# Varying a minibinder against Pseudomonas leucine-responsive regulatory protein

The target is the leucine-responsive regulatory protein of Pseudomonas: MSETPCWRRLKRLEENGFISRYEAVLNKEALGYGIKAFVQLSVDAHTVEATRELEEKIKSHSGVFSFHNVTGDCDFIIQLICKNIDDYSFFIDKTLRDIPSIRKIKTFISLREITQNNHLNI

The starting design is a 63-residue minibinder: HRKLRLLEEERYSLLFEIPNDNGKLIEEEYFYKSEKARDKAFEVYRENPGDWLAFVKAFIEVQ

The predicted pose of the binder on its target:
């Protein structure tokens, strides 16, 4: 009874749908990332084609940690993690500015991350 | 003829118009922790008005 292997217990959770995936929590500083930014986008075209083009280009960028279409005064919010100033500059200049539908870009720099929780806290 | 007054709204930001490679003007707004940080970044812009990379460096470093 108490000798049921851990892998069998995990297997049961997966089969029952309580575990949908496994994720690692990475140490950003050990990986060399020094800048976190929140970037808000406003667009002047809302067609299906313009939206798809924007979403595909942004989600393919490796520094995009989260990407949401939102209600309110902007259309999208991006959480961007960059190694340095050049990495941020490339994202703005070569990823965002080349997207035809973008009208406005707002950037907020994260000064201090107070809490980061990527999972349910039960 | 425009009859506008500047308000002290957005006192922690700078707003620019910047052309992309196709000539479209994009508004880019940069938000600062304080008016002092914004003013330091603005001085970098004033001294180097065509140098967006120098401005971005200041924007990040004053935070």
């Amino acid at each position: 009874m108490s000798e049921t292997p851990c892998w069998r217990r995990l297997k049961r959770l997966e089969e029952n749908g309580f575990i949908s995936r496994y994720e690692a929590v990475l140490n950003k500083e050990a990986l060399g990332y020094g800048i976190k930014a929140f970037v808000q986008l406003s667009v002047d075209a809302h067609t299906v084609e313009a939206t798809r083009e924007l979403e595909e280009k942004i989600k393919s960028h490796s520094g995009v940690f989260s990407f949401h279409n939102v209600t309110g005064d902007c259309d999208f919010i991006i959480q961007l993690i960059c190694k340095n100033i050049d990495d941020y500059s490339f994202f703005i200049d070569k990823t965002l500015r080349d997207i035809p539908s973008i009208r406005k870009i707002k950037t907020f720099i994260s000064l201090r991350e107070i809490t980061q929780n990527n999972h349910l806290n039960i | 003829h425009r009859k506008l007054r500047l308000l002290e709204e957005e006192r922690y930001s700078l707003l620019f118009e910047i052309p992309n490679d196709n000539g479209k003007l994009i508004e880019e707004e940069y938000f600062y922790k304080s008016e002092k940080a914004r003013d330091k970044a603005f001085e970098v812009y004033r001294e180097n008005p065509g140098d967006w990379l120098a401005f971005v460096k200041a924007f990040i470093e004053v935070q």

All structures and binding outcomes here are computed predictions; none comes from an experiment.

## The binder's third strand and second helix

Round 1 applies L15->F/F31->L to the starting design, our initial baseline. Binder L15, on the second strand, only grazes target K104. Binder F31, on the third, rests against target K106 and F108 and pairs its backbone with T107. The prediction places the variant below the baseline, which stands. F15 finds no lasting contact, L31 keeps its predecessor's partners, and binder E29 even gains a salt bridge to target K106. The contacts do not explain the decline.

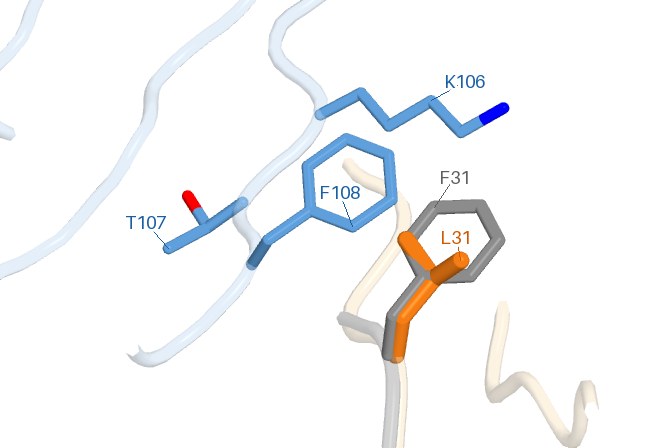
F31->L beside target K106, T107 and F108, with the old side chain gray, the new one orange and target residues blue. Dashes in these pictures mark polar contacts in a single prediction; the text follows the consensus of the predictions, so the two can differ.

Round 2 tries A41->T/I60->V. A41, in the binder's first helix, has no steady target contact, while I60, in the second, nestles against target I35, I85 and Y88. The pair is predicted to make the binder less potent and is set aside. V60 no longer reaches Y88, so the shorter side chain may underfill this hydrophobic patch, though T41 could share the blame.

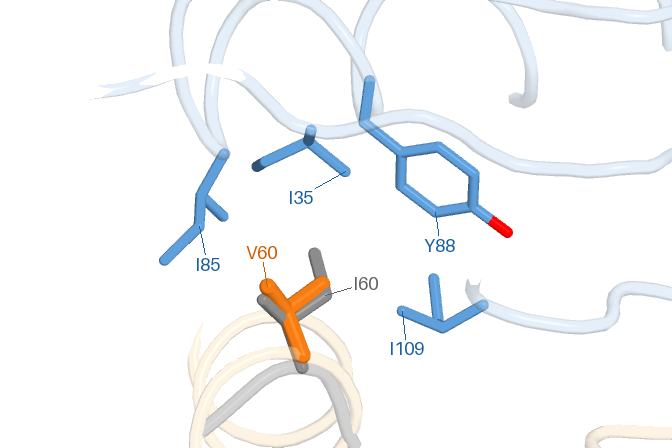
I60->V with target I35, I85, Y88 and I109.

Round 3 makes I26->V/E29->R on the third strand. Binder I26 lies against target R97 and I105, and binder E29 forms a salt bridge with target K104 and backbone hydrogen bonds with I105 and T107. The variant is expected to fall short of the baseline and is dropped. V26 keeps both partners and R29 keeps the backbone bonds, but target K104 loses its salt bridges to binder positions 27 and 29. Reversing a charge beside a lysine is a plausible cause, although it is not tested alone.

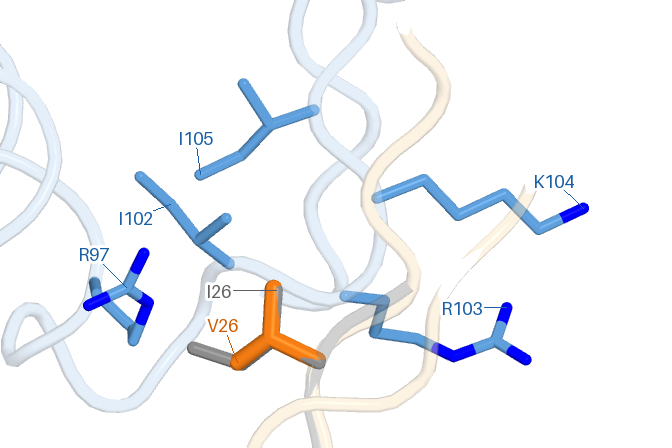
I26->V with target R97 and I102 through I105.

Round 4 introduces I26->W/F31->Y, replacing the binder residue that touches target R97 and I105 and the one that touches K106 and F108. Were the binder to take on both, the predicted result would be a large loss of binding, so the baseline stays. Y31 preserves the old contacts. W26 leaves target I105 and sits against L96, R97 and I102, while binder N20 loses its hold on R97. The bulky indole may be displacing its neighbors.

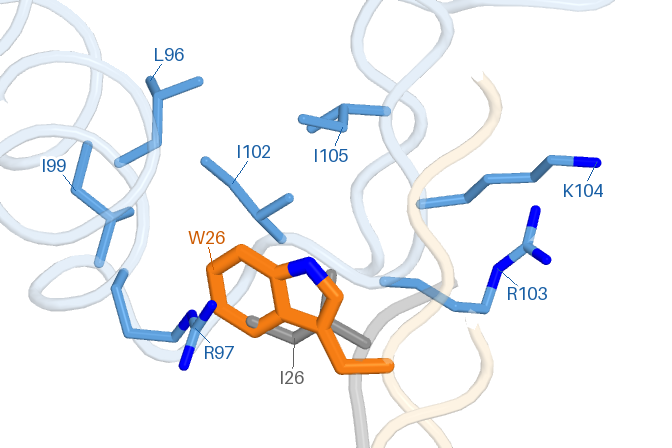
I26->W among target residues including L96, R97, I102 and I105.

## The binder's N-terminus and first strand

Round 5 tests H1->G, at a terminal residue with no stable contact to the target. The calculation puts it about level with the baseline, and it is not kept. Glycine makes no lasting contact either, which suggests that the histidine side chain contributes little here.

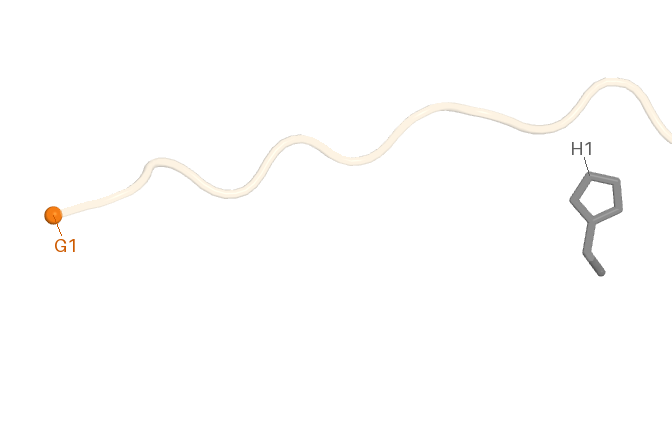
H1->G, with the old binder laid onto the new pose and no target residue near enough to draw.

Round 6 makes E10->D, shortening an acidic side chain on the first strand that has no steady target partner. This is predicted to render the binder more potent, and the variant becomes the baseline. D10 also lacks a partner, but binder R2 now forms a salt bridge with target D93 while approaching the like charges of K94 and R97. These mixed, indirect changes offer no clear explanation for the gain.

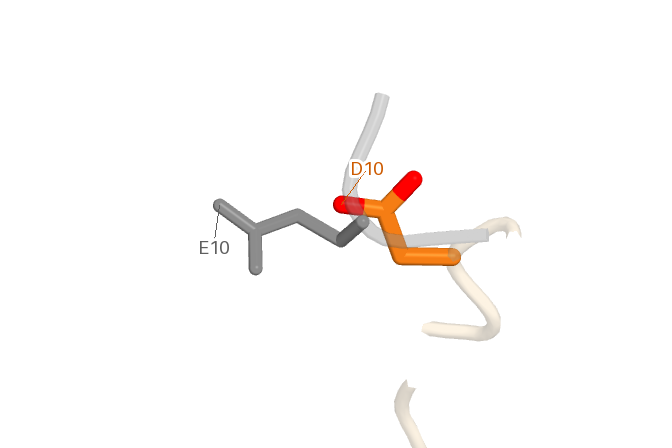
E10->D, with no target residue close enough to show.

Round 7 combines H1->G/R2->P. H1 has no regular partner, whereas binder R2 bridges to target D93, leans on R97 and sits near K94. The variant is expected to surpass the baseline in binding, and both substitutions carry forward. P2 only brushes target R97, and binder I18 regains the contact with R97 that it had at the start. Relief of charge repulsion may outweigh the lost salt bridge. The neutral result for H1->G in round 5 points toward the proline, although that test used an earlier baseline.

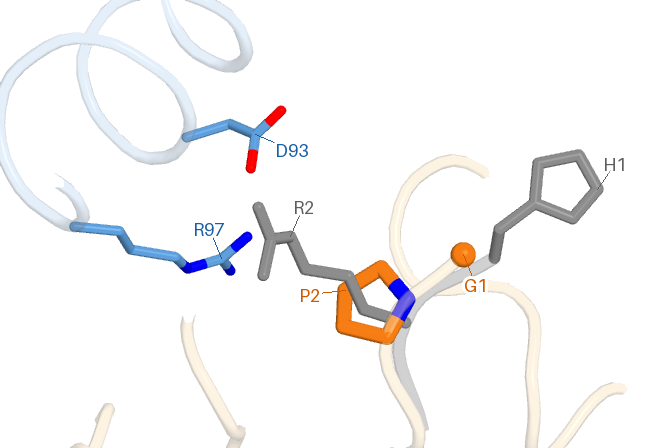
H1->G/R2->P with target D93 and R97.

## The target's hydrophobic patch and strand edge

Round 8 tries I60->L, exchanging the binder residue that meets target I35, I85 and Y88 for its isomer. Adopting it would mean a predicted loss of binding, so isoleucine stays. L60 keeps those partners and adds target I109, so a longer contact list need not mean a better fit. Together with round 2, this suggests that the patch suits isoleucine's particular combination of length and branching.

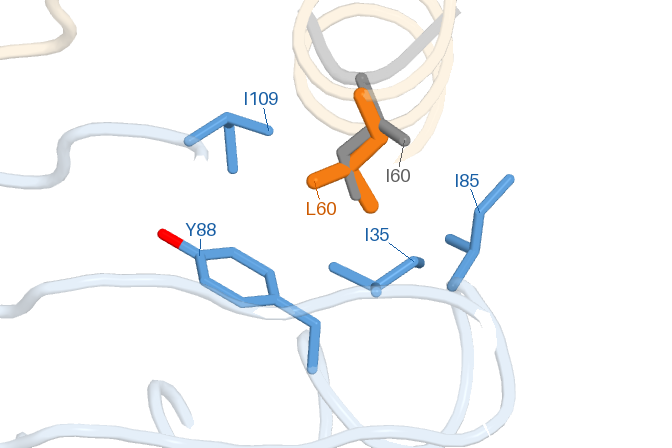
I60->L with target I35, I85, Y88 and I109.

Round 9 puts E27->P into the third strand. Binder E27 pairs its backbone with target R103 and I105, and its side chain lies along K104 in a salt bridge. The model ranks the variant beneath the baseline, and it is discarded. Proline has no amide hydrogen to donate, and the bond to R103 disappears while that to I105 survives. The K104 salt bridge goes too, as does one between binder K24 and target D44. Interrupted strand pairing is a likely cost.

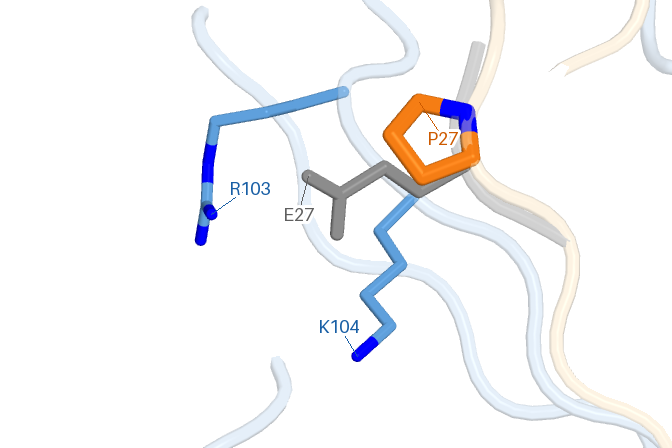
E27->P beside target R103 and K104.

## The target's helix and the neighboring surface

Round 10 applies I18->Y/W52->N. Binder I18, on the second strand, touches target R97, and binder W52, on the second helix, spreads across target S89, I92, D93 and R97. The pair is predicted to leave the binder far less potent and is rejected. Y18 merely skims R97, N52 hardly reaches D93 and R97, and binder N20 lets go of R97. A small polar amide probably cannot replace the broad face of tryptophan against this helix, though the two substitutions cannot be separated.

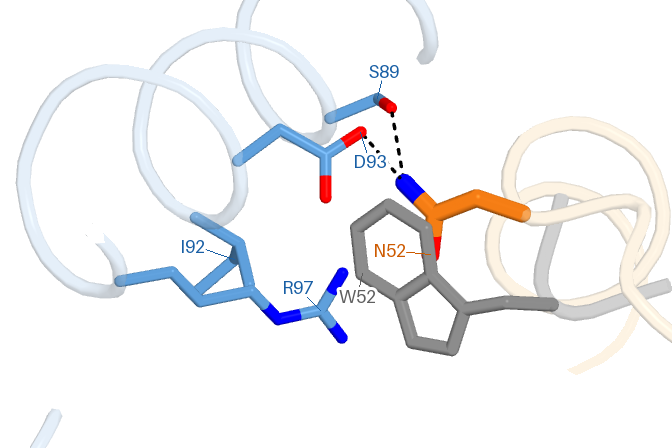
W52->N with target S89, I92, D93 and R97.

Round 11 makes F59->D/I60->N in the second helix. F59 covers target T107 and I109, and its neighbor I60 meets target I35, I85 and Y88. The variant is expected to fall far short of the baseline, which is retained. No reliable bound arrangement emerges, so new contacts cannot be described. Burying a charge and an amide against a largely nonpolar surface would strip them of water with little compensation, a likely source of the loss.

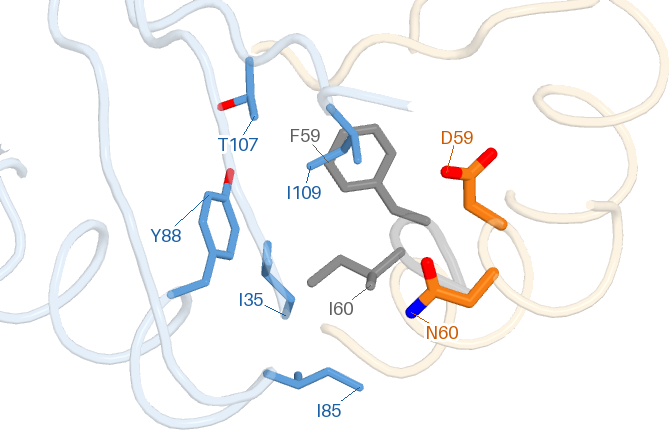
F59->D/I60->N laid onto the earlier design's pose, with target I35, I85, Y88, T107 and I109.

Round 12 tests N20->Y on the second strand. Binder N20 sits against target R97 and hydrogen bonds to its backbone. With this substitution, modelled binding would drop sharply, so asparagine remains. Y20 still touches R97 but lacks the hydrogen bond, and binder I18 and I26 both lose contact with that arginine. The compact amide appears to anchor this spot while leaving room for its neighbors.

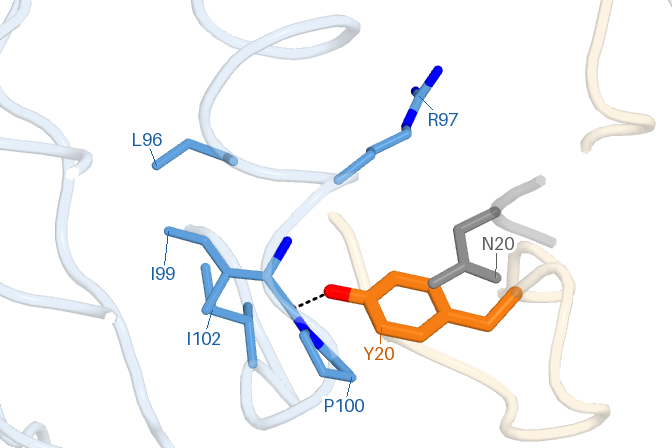
N20->Y with target L96, R97, I99, P100 and I102.

## Along the target's strand and its flanking loops

Round 13 tries Y30->W/F59->Y. Binder Y30, on the third strand, makes only glancing contact with target Y88, R97 and T107, while binder F59 rests on T107 and I109. The computation places the pair far below the baseline, and neither is kept. Locally the contacts look richer: W30 presses on target Y88, I92 and T107, and Y59 adds Y88 and hydrogen bonds to the backbone of T107 and I109. However, binder I26 loses target R97 and I105, and binder N20 loses its hydrogen bond. Extra bulk here may pry apart the interface farther along.

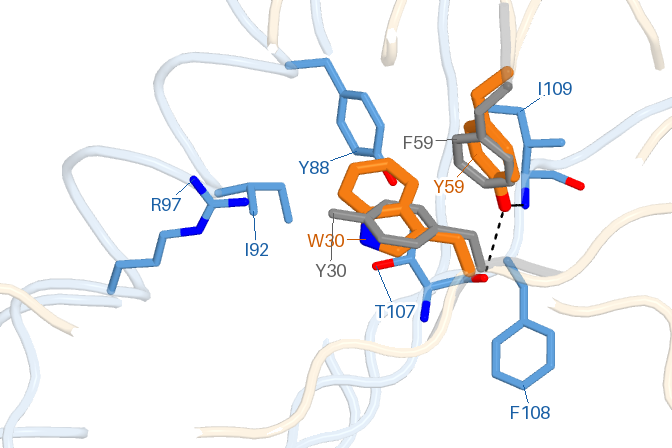
Y30->W/F59->Y among target residues including Y88, I92, T107 and I109.

Round 14 makes Q63->R at the binder's C-terminus, where glutamine lies against target I109. The substitution is predicted to make the binder much less potent and is dropped. R63 contacts target L111 instead. Leaving I109 may matter, but this small shift does not readily explain so large an effect.

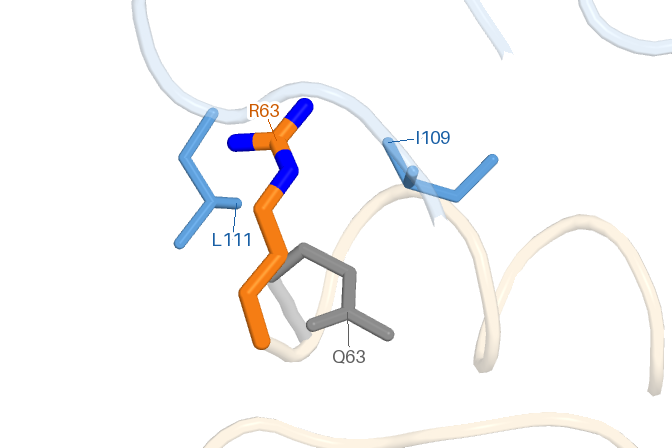
Q63->R with target I109 and L111.

Round 15 introduces K24->D on the third strand. Binder K24 forms a salt bridge with target D44 and hydrogen bonds to the backbone of P100 and I102. Given this reversal, binding is expected to trail the baseline, so lysine stays. D24 only grazes target P100 and R103, and binder E29 loses its bridge to target K104. The likely reason is that a short, negative side chain can neither pair with D44 nor donate hydrogen bonds to backbone carbonyls.

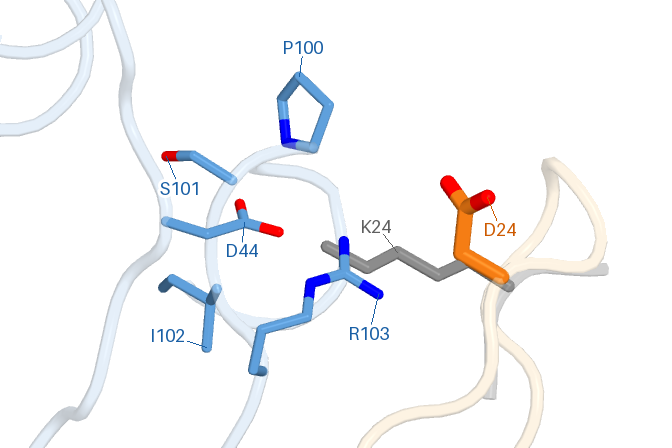
K24->D with target D44 and P100 through R103.

## The binder's loops and the interface rim

Round 16 applies Y32->F/P49->D to two binder loop residues, neither in steady contact with the target. Taking on both would bring a predicted improvement in binding, and the variant becomes the baseline. Neither new residue gains a stable partner, and binder K33 loses contact with target L111, so the contacts do not account for the gain. An effect on loop shape is possible, but neither substitution can be credited individually.

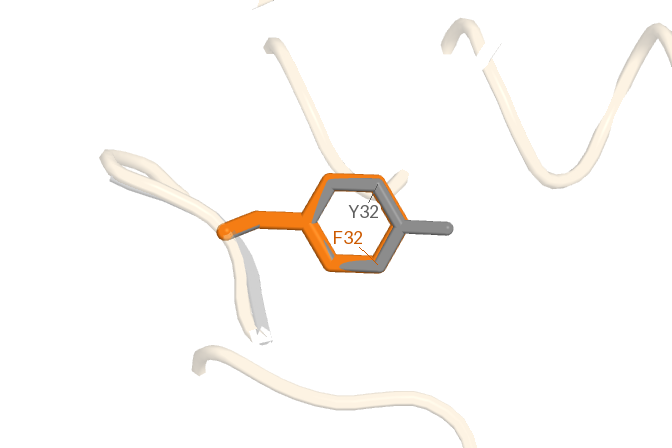
Y32->F, with no target residue within drawing distance.

Round 17 tests E27->D/E61->S. In this baseline, binder E27 pairs its backbone with target R103 and I105 and touches K104 without a salt bridge. Binder E61, on the second helix, just brushes target I85. The prediction puts the variant roughly level with the baseline, which stays in place. D27 keeps the same contacts, and S61 has no lasting ones. Read alongside round 9, this suggests that backbone pairing matters more at position 27 than side-chain length.

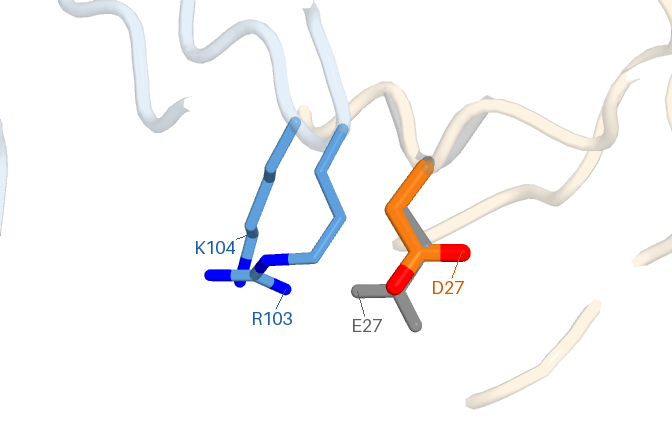
E27->D beside target R103 and K104.

## The whole interface

The best design carries H1->G/R2->P/E10->D/Y32->F/P49->D. It is predicted to bind far better than the starting design, and its interface is modelled with confidence.

Its sequence is: GPKLRLLEEDRYSLLFEIPNDNGKLIEEEYFFKSEKARDKAFEVYRENDGDWLAFVKAFIEVQ

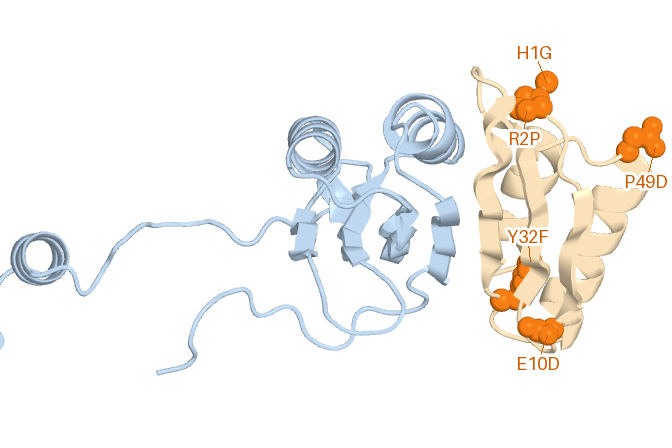
The final complex, with the target pale blue, the binder pale orange and side chains that differ from the start as orange spheres.

The predictions favor a binder that pairs a strand with the target's strand edge, using the backbones of binder positions 27, 29 and 31 against target R103, I105 and T107. Along that strand they favor lysine at 24 for target D44 and the nearby loop backbone, isoleucine at 26 for R97 and I105, glutamate at 29 for K104, and phenylalanine at 31 for K106 and F108. Position 27 appears to accept either acidic residue.

Around target R97, the favored binder has a small hydrogen-bonding amide at 20, isoleucine at 18 and a broad aromatic ring at 52. Binder F59 and I60 cover the largely hydrophobic surface of target I35, I85, Y88 and I109, with binder Q63 at its edge. The preferences at binder positions 18, 26, 29, 31, 52 and 59 rest on paired substitutions and are less certain. Binder E28, V56 and K57 contact target R97, Y88 and I85 respectively, but are never varied.

The predictions disfavor proline at binder position 27, charge reversal at 24 or 29, small polar residues on the second helix's contact face, and added bulk at 20, 26 or the 30 and 59 pair, even when it creates contacts. The computed gains all come from the N-terminus, the first strand and the loops, so the favored approach is to preserve the central contacts and vary the residues outside them.